The site on this bacterial BrnT family toxin poses a mixed chemical problem. An exposed strand offers backbone hydrogen bonds, hydrophobic and aromatic side chains lie beside it, and acidic loops flank the patch. A minibinder has to cover the greasy surface without stranding polar groups away from water.

Target sequence: MVYQWDRDKATANLRKHGVDFADAVSVFSDDLAITVIDERFDEERLITIGMDAFGRILVVVYTWRSDEIRLISARKATRQEQKQYEEG

Starting binder, 68 residues: EREARYEAILASLLMHLGKLRSRGLRIAVIRVGDRTFEITPSTSEAEVAELAARLAESPLPVEIRERQ

The predicted pose of the binder on its target:
């Protein structure tokens, strides 16, 4: 699995949300993570709700093509999103 | 567009199929509205592609979870 991202987007995401993309990729190792495809966000974007290595539940938006994951944004889950994760 | 939606669903299902096989998980459950579908480690890539095409016909969000 290869992870990529735009450096300026990663810097902006860390500033806005306090989440480093390098840390956020750990959600893809969470066996309990949820993947959501919702065309309201764009037809090529995937959403994963999962636990990172620090125990935070994150919402990660990304695209996946040719075995590459390209991160778009990452933030902490809301209480409602945490409940969605826990219901699985 | 429908083709992009199909590709995103297909990519996600193939990713989950690979996780089921490599991590020894039993099942991935796919939910679309009030309908539920499943794939297992024995589901073929062709069956996954067929399912993705069916799921792409619905505009509703697709939610995928793995279970042990």
């Amino acid at each position: 699995m290869v992870y990529q991202w735009d450096r300026d987007k990663a810097t902006a995401n860390l500033r806005k949300h306090g989440v480093d993309f390098a840390d956020a990729v750990s959600v893809f190792s969470d066996d309990l993570a949820i993947t959501v495809i919702d065309e309201r966000f764009d037809e090529e974007r995937l959403i994963t709700i999962g636990m990172d290595a620090f125990g935070r539940i994150l919402v990660v938006v990304y695209t996946w093509r040719s075995d590459e994951i390209r991160l778009i944004s990452a933030r902490k889950a809301t209480r409602q999103e945490q409940k969605q994760y826990e219901e699985g | 567009e429908r083709e992009a939606r199909y590709e995103a669903i297909l990519a996600s299902l193939l990713m989950h199929l690979g996780k089921l096989r490599s991590r020894g998980l039993r099942i991935a459950v796919i939910r679309v509205g009030d309908r539920t579908f499943e794939i297992t480690p024995s589901t073929s890539e062709a069956e996954v592609a067929e399912l993705a095409a069916r799921l792409a016909e619905s505009p509703l969000p697709v939610e995928i979870r793995e279970r042990q």

Nothing here is measured in a lab: the structures and the outcomes both come from computed predictions. Each step mutates the working design, the best so far, and is compared with it.

## Step 1: K19I/R65L

K19I/R65L ranks lower than the starting design. On the binder's first helix, K19 only grazes target F28 and D30. On its third strand, R65 lies against target I34 and G88 and hydrogen-bonds to the Q84 backbone. Leucine cannot make that bond, which may matter, but the variant has no reliable modelled placement to inspect.

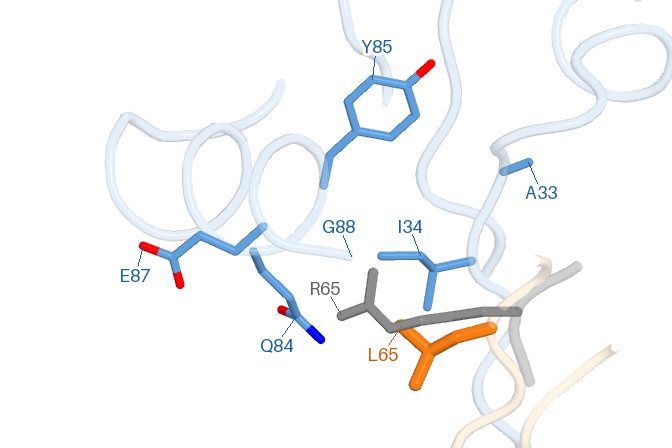
R65L near target I34, Q84 and G88, with the old side chain in gray, the new one in orange and target residues in blue. Each close-up shows one of several predicted models, with close polar atoms joined by dashes; the text follows the consensus of the predictions, so the two can differ.

## Step 2: S12L/P61Y

The S12L/P61Y variant is expected to be a weaker binder. The binder's helical S12 sits at the fringe of target T35, I37, L46 and W64, while its loop residue P61 rests on target D38. Both replacements are larger, so crowding is plausible, although the variant's position is too uncertain to show it.

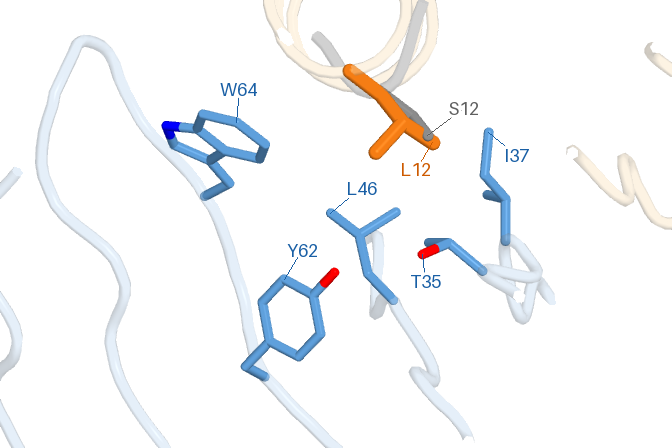
S12L among target T35, I37, L46 and W64.

## Step 3: P61N/R65F

P61N/R65F ranks worse, and no dependable complex emerges. Asparagine gives up proline's rigid ring beside target D38, and phenylalanine cannot donate arginine's hydrogen bond to the target's Q84 backbone. Either loss could be responsible.

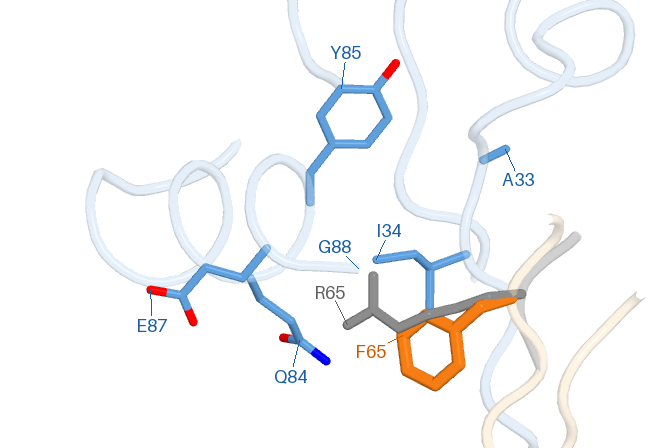
R65F beside target I34, Q84 and G88.

## Step 4: I64K/E66I

Together, I64K/E66I is expected to reduce affinity. In the binder's third strand, I64 pairs backbone to backbone with target T35, and E66 sits near the like charge of target D31. Removing that repulsion seems harmless, so suspicion falls on putting lysine in the paired strand. With no trustworthy structure for the variant, this remains a guess.

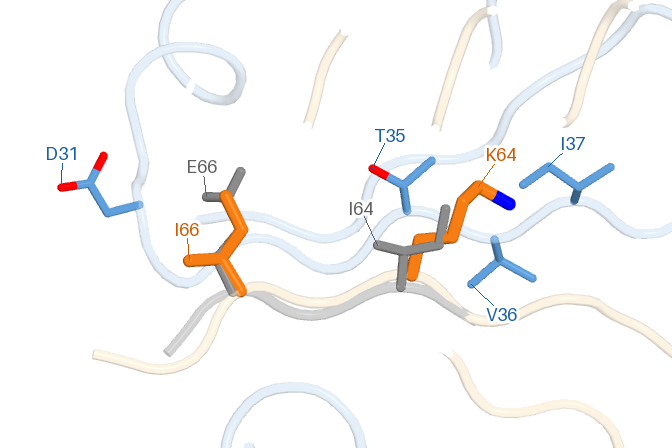
I64K/E66I overlaid on the earlier pose, with target D31, T35, V36 and I37.

## Step 5: M15R/K19L

With M15R/K19L, the design ranks lower. Binder M15, on the first helix, leans against target W64, a natural match between a flexible nonpolar chain and an aromatic ring. Arginine brings a charge there, while leucine removes one near target D30. Both may be mismatches, but the new contacts cannot be read reliably.

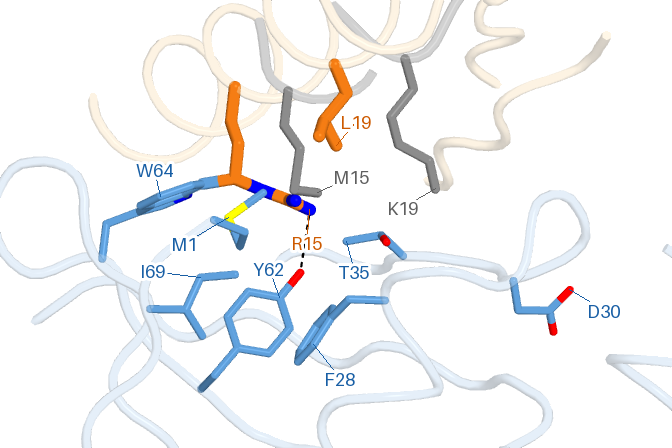
M15R/K19L with target M1, F28, D30 and W64.

## Step 6: V62E/I64T

V62E/I64T is expected to weaken binding and yields no clear docking arrangement. Binder V62 and I64 form backbone hydrogen bonds with target I37 and T35, respectively, and the valine also nestles against I37. Those bonds need no particular side chain, but polar replacements may shield them less well from water.

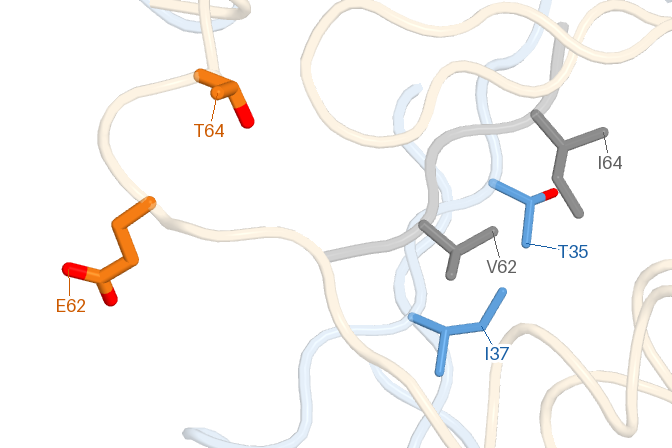
V62E/I64T superimposed on the earlier pose, beside target T35 and I37.

## Step 7: I64L/R65E

The I64L/R65E pair ranks worse, with its placement unresolved. Leucine stays hydrophobic opposite target T35 but favors strands less than isoleucine does. Glutamate looks like the greater disturbance, since it reverses a charge near target E87 and cannot donate a hydrogen bond to the Q84 backbone.

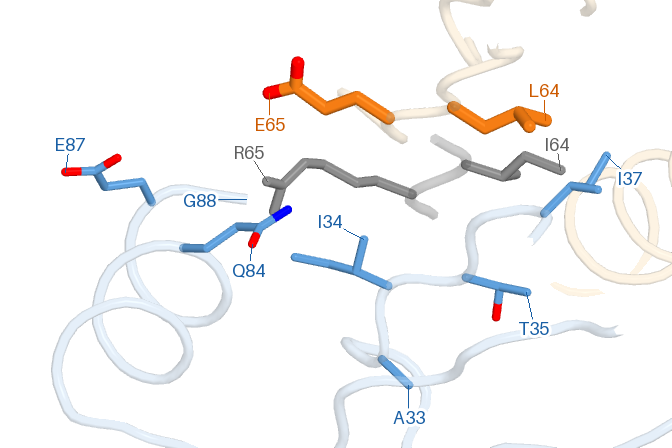
I64L/R65E near target I34, T35, Q84 and E87.

## Step 8: E1R/I9Y

E1R/I9Y is expected to give a weaker binder. E1, at the binder's tip, only brushes target E43, while I9 on the first helix meets target I37. Arginine ought to suit an acidic neighbor, so perhaps tyrosine is too bulky for that aliphatic contact. The prediction is too uncertain to settle it.

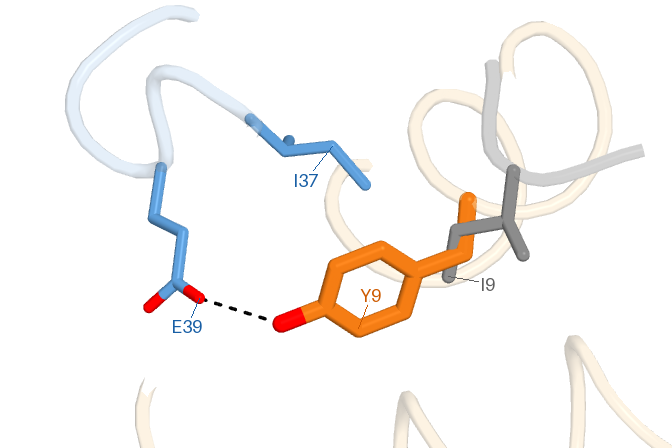
I9Y next to target I37 and E39.

## Step 9: I9E/L25Y

Introducing I9E/L25Y lowers the ranking and leaves the binding geometry in doubt. Glutamate puts a charge where the binder met hydrophobic target I37, which is probably costly. Tyrosine also enlarges a binder loop residue that lay against target D31, so the effects cannot be separated.

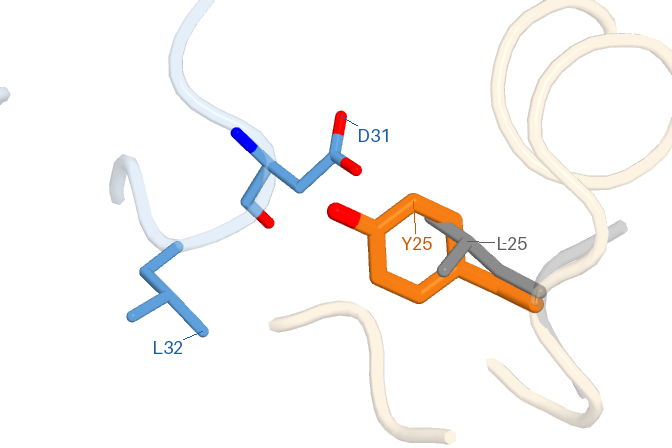
L25Y laid onto the earlier pose, near target D31 and L32.

## Step 10: R23Y/V62W

R23Y/V62W ranks worse, so the starting sequence remains the working design. The binder's helical R23 forms a salt bridge with target D31 and hydrogen-bonds to the S29 backbone. Tyrosine forfeits the charge pairing, and tryptophan may overfill the space beside target I37, though no convincing complex is available to check.

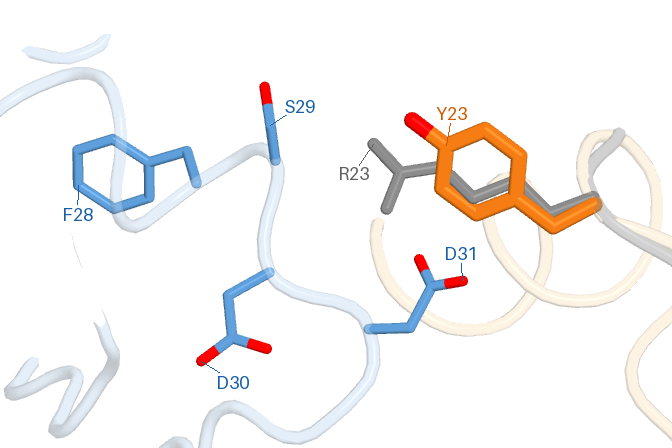
R23Y overlaid on the earlier pose, with target F28, S29, D30 and D31.

## Step 11: E1S/M15F

The E1S/M15F variant is expected to be a much stronger binder and becomes the working design. Where methionine met target W64, binder F15 reaches both W64 and M1, suggesting that a broad ring covers this nonpolar patch better. Binder S1 makes a backbone hydrogen bond to target E43 and removes a negative charge beside it.

Elsewhere, binder S12 gains a hydrogen bond to target W64, and binder K19 gains one to the target's F28 backbone. The binder gives up snug contacts from H16 to target T35 and V62 to target I37, plus E63's hydrogen bond to target Q84. Neither mutation can claim the improvement alone.

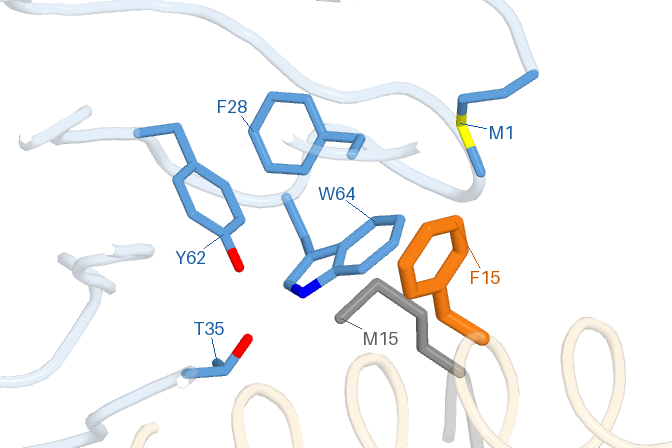
M15F among target M1, F28, T35, Y62 and W64.

## Step 12: A11R/E66I

Adding A11R/E66I is expected to enhance affinity, and both mutations are carried forward. On the binder's helix, A11 touched target W64. Arginine keeps that contact and extends to target S66, hydrogen-bonding to its backbone. Binder I66 only skims target D31, but probably relieves the charge repulsion.

Binder F15 now also meets target F28, and binder K19 forms a salt bridge with target D31, while binder H16 loses its hydrogen bond to target T35. E66I's presence here hints that I64K was the problem in step 4, although the background differs.

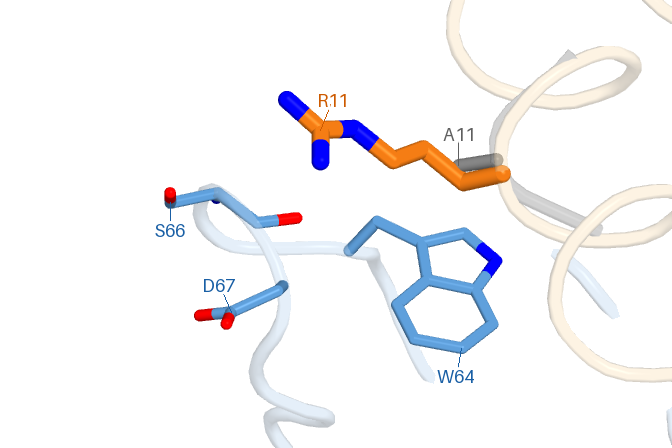
A11R beside target W64, S66 and D67.

## Step 13: A4Y/F15V

A4Y/F15V ranks far lower. Binder V15 has no lasting target contact, where phenylalanine met M1, F28 and W64. The binder shifts, taking its helical position 4 from the edge of target E43 and E44 to the edge of target R65.

Binder R2, R5 and Y6 pick up contacts with target E39, E44 and I37, respectively, but binder S1 and R11 lose their hydrogen bonds, and R11 leaves target W64. Losing the aromatic anchor is a likely cause, though the tyrosine may contribute.

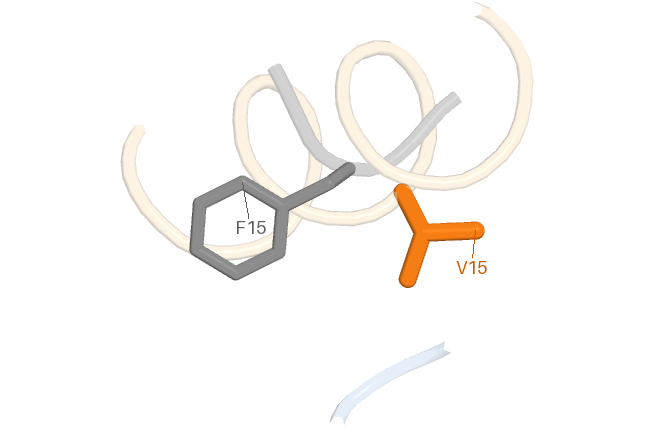
F15V, with the old binder laid onto the variant's pose.

## Step 14: R11Y/R67L

R11Y/R67L ranks about the same, and the working design stays. Binder Y11 lies against target W64, S66 and D67 but lacks arginine's hydrogen bond to the S66 backbone, so wider surface contact may offset the lost bond. Position 67, on the binder's third strand, makes no consistent target contact with either side chain.

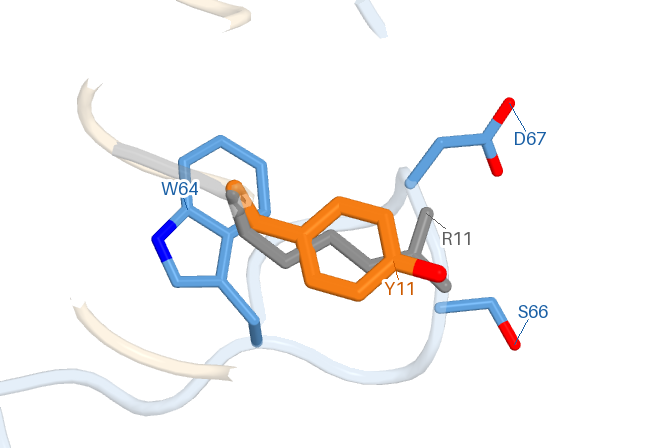
R11Y with target W64, S66 and D67.

## Step 15: A8S/E63I

A8S/E63I leaves the ranking essentially unchanged and is not kept. On the binder's helix, S8 touches target L46 as alanine did, probably because both are small. On its strand, I63 trades glutamate's firm contact with target I34 for glancing ones along I34, T35 and V36. Binder R65 also loses its bond to the target's Q84 backbone, which suggests that bond is dispensable here.

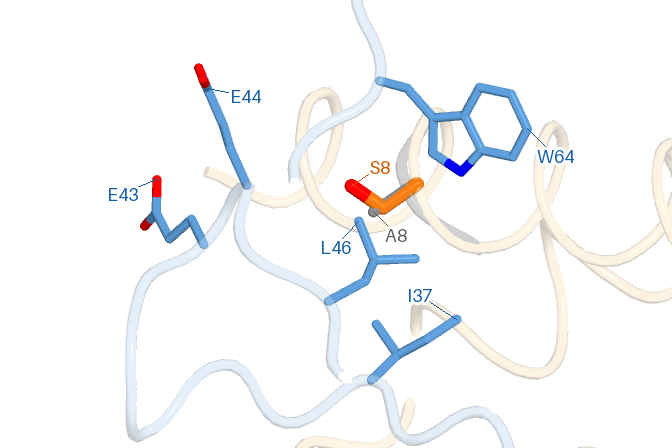
A8S near target I37, E44, L46 and W64.

## Step 16: V62S/I64V

V62S/I64V is expected to reduce affinity. The backbone bonds to target I37 and T35 survive, and binder S62 even settles against I37, but binder P61 loses touch with target D38. The contacts explain little of the drop. Smaller side chains may simply support the paired strand less well.

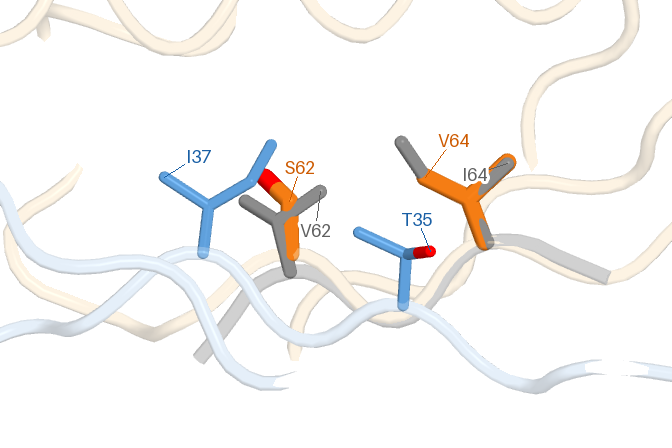
V62S/I64V opposite target T35 and I37.

## Step 17: A8Y/H16L

The A8Y/H16L variant is expected to be a far weaker binder. Binder Y8 reaches beyond target L46 to E44 and W64 and hydrogen-bonds to T63, while binder L16 loses histidine's faint contact with target T35. Binder V62 and E63 gain contacts with target I37 and V36.

Against that, binder S1 loses its bond to target E43, F15 its contact with target F28, and K19 its bond to the target's D30 backbone. The large ring may be levering the helix out of position: a residue can gain neighbors while the design as a whole suffers.

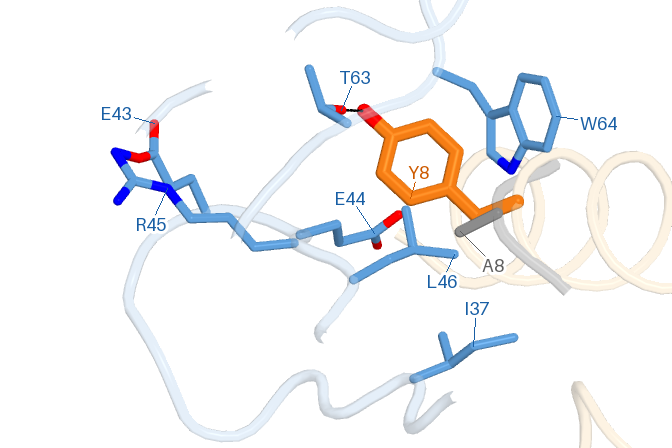
A8Y among target E44, L46, T63 and W64.

## Step 18: R11I/P61H

R11I/P61H ranks lower. Binder I11 still touches target W64 but no longer reaches S66, and binder F15 slips away from target F28. In the binder's loop, H61 keeps the contact with target D38 and adds V36. The losses along the helix may outweigh that gain, or proline's rigidity may be missed.

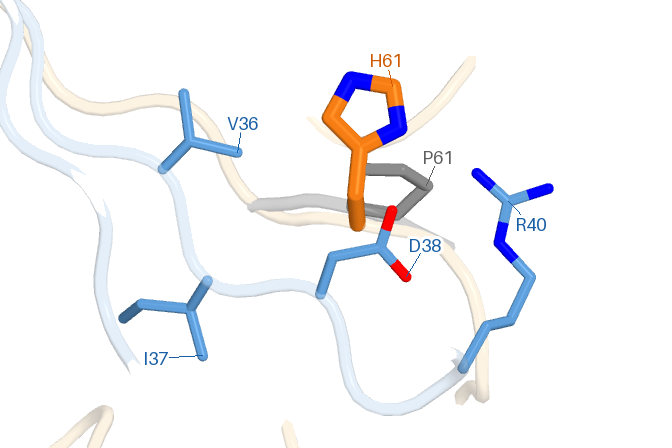
P61H beside target V36, I37, D38 and R40.

## The resulting design

The best design carries E1S/A11R/M15F/E66I. It ranks far higher than the start, and its interface is predicted with confidence.

Final sequence: SREARYEAILRSLLFHLGKLRSRGLRIAVIRVGDRTFEITPSTSEAEVAELAARLAESPLPVEIRIRQ

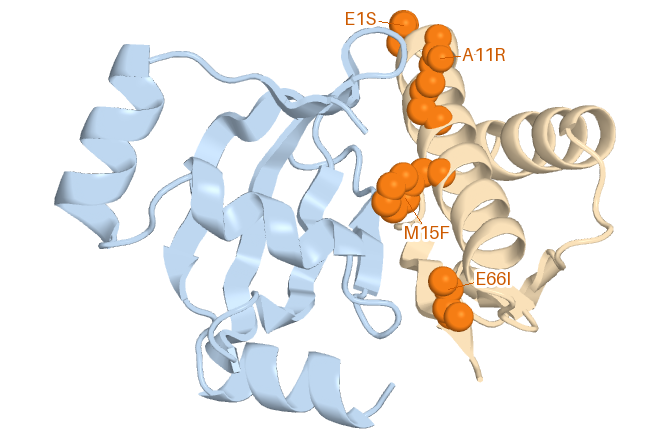
The final complex, with the target in pale blue, the binder in pale orange and side chains that differ from the start as orange spheres.

Because mutations came in pairs, preferences at single positions are inferences. Along the binder's helix, the predictions favor an aromatic ring at 15 against target M1, F28 and W64, and a long side chain at 11, arginine or tyrosine, that spans target W64 and S66. They also favor small residues at binder positions 8 and 12, and isoleucine at 9 against target I37.

On the binder's strand, they favor hydrophobic, beta-branched V62 and I64 pairing with target I37 and T35, flanked by binder P61 and R65. Around target D31, the preferred arrangement is positive charge at binder 19 and 23 with a neutral residue at 66. A neutral serine at binder position 1 likewise appears to suit target E43.

The changes to avoid, by these predictions, are shrinking or charging the anchor at 15, adding bulk at 8, 9 or 12, making 9, 62 or 64 polar, and removing the positive charges that face the target's acidic loop.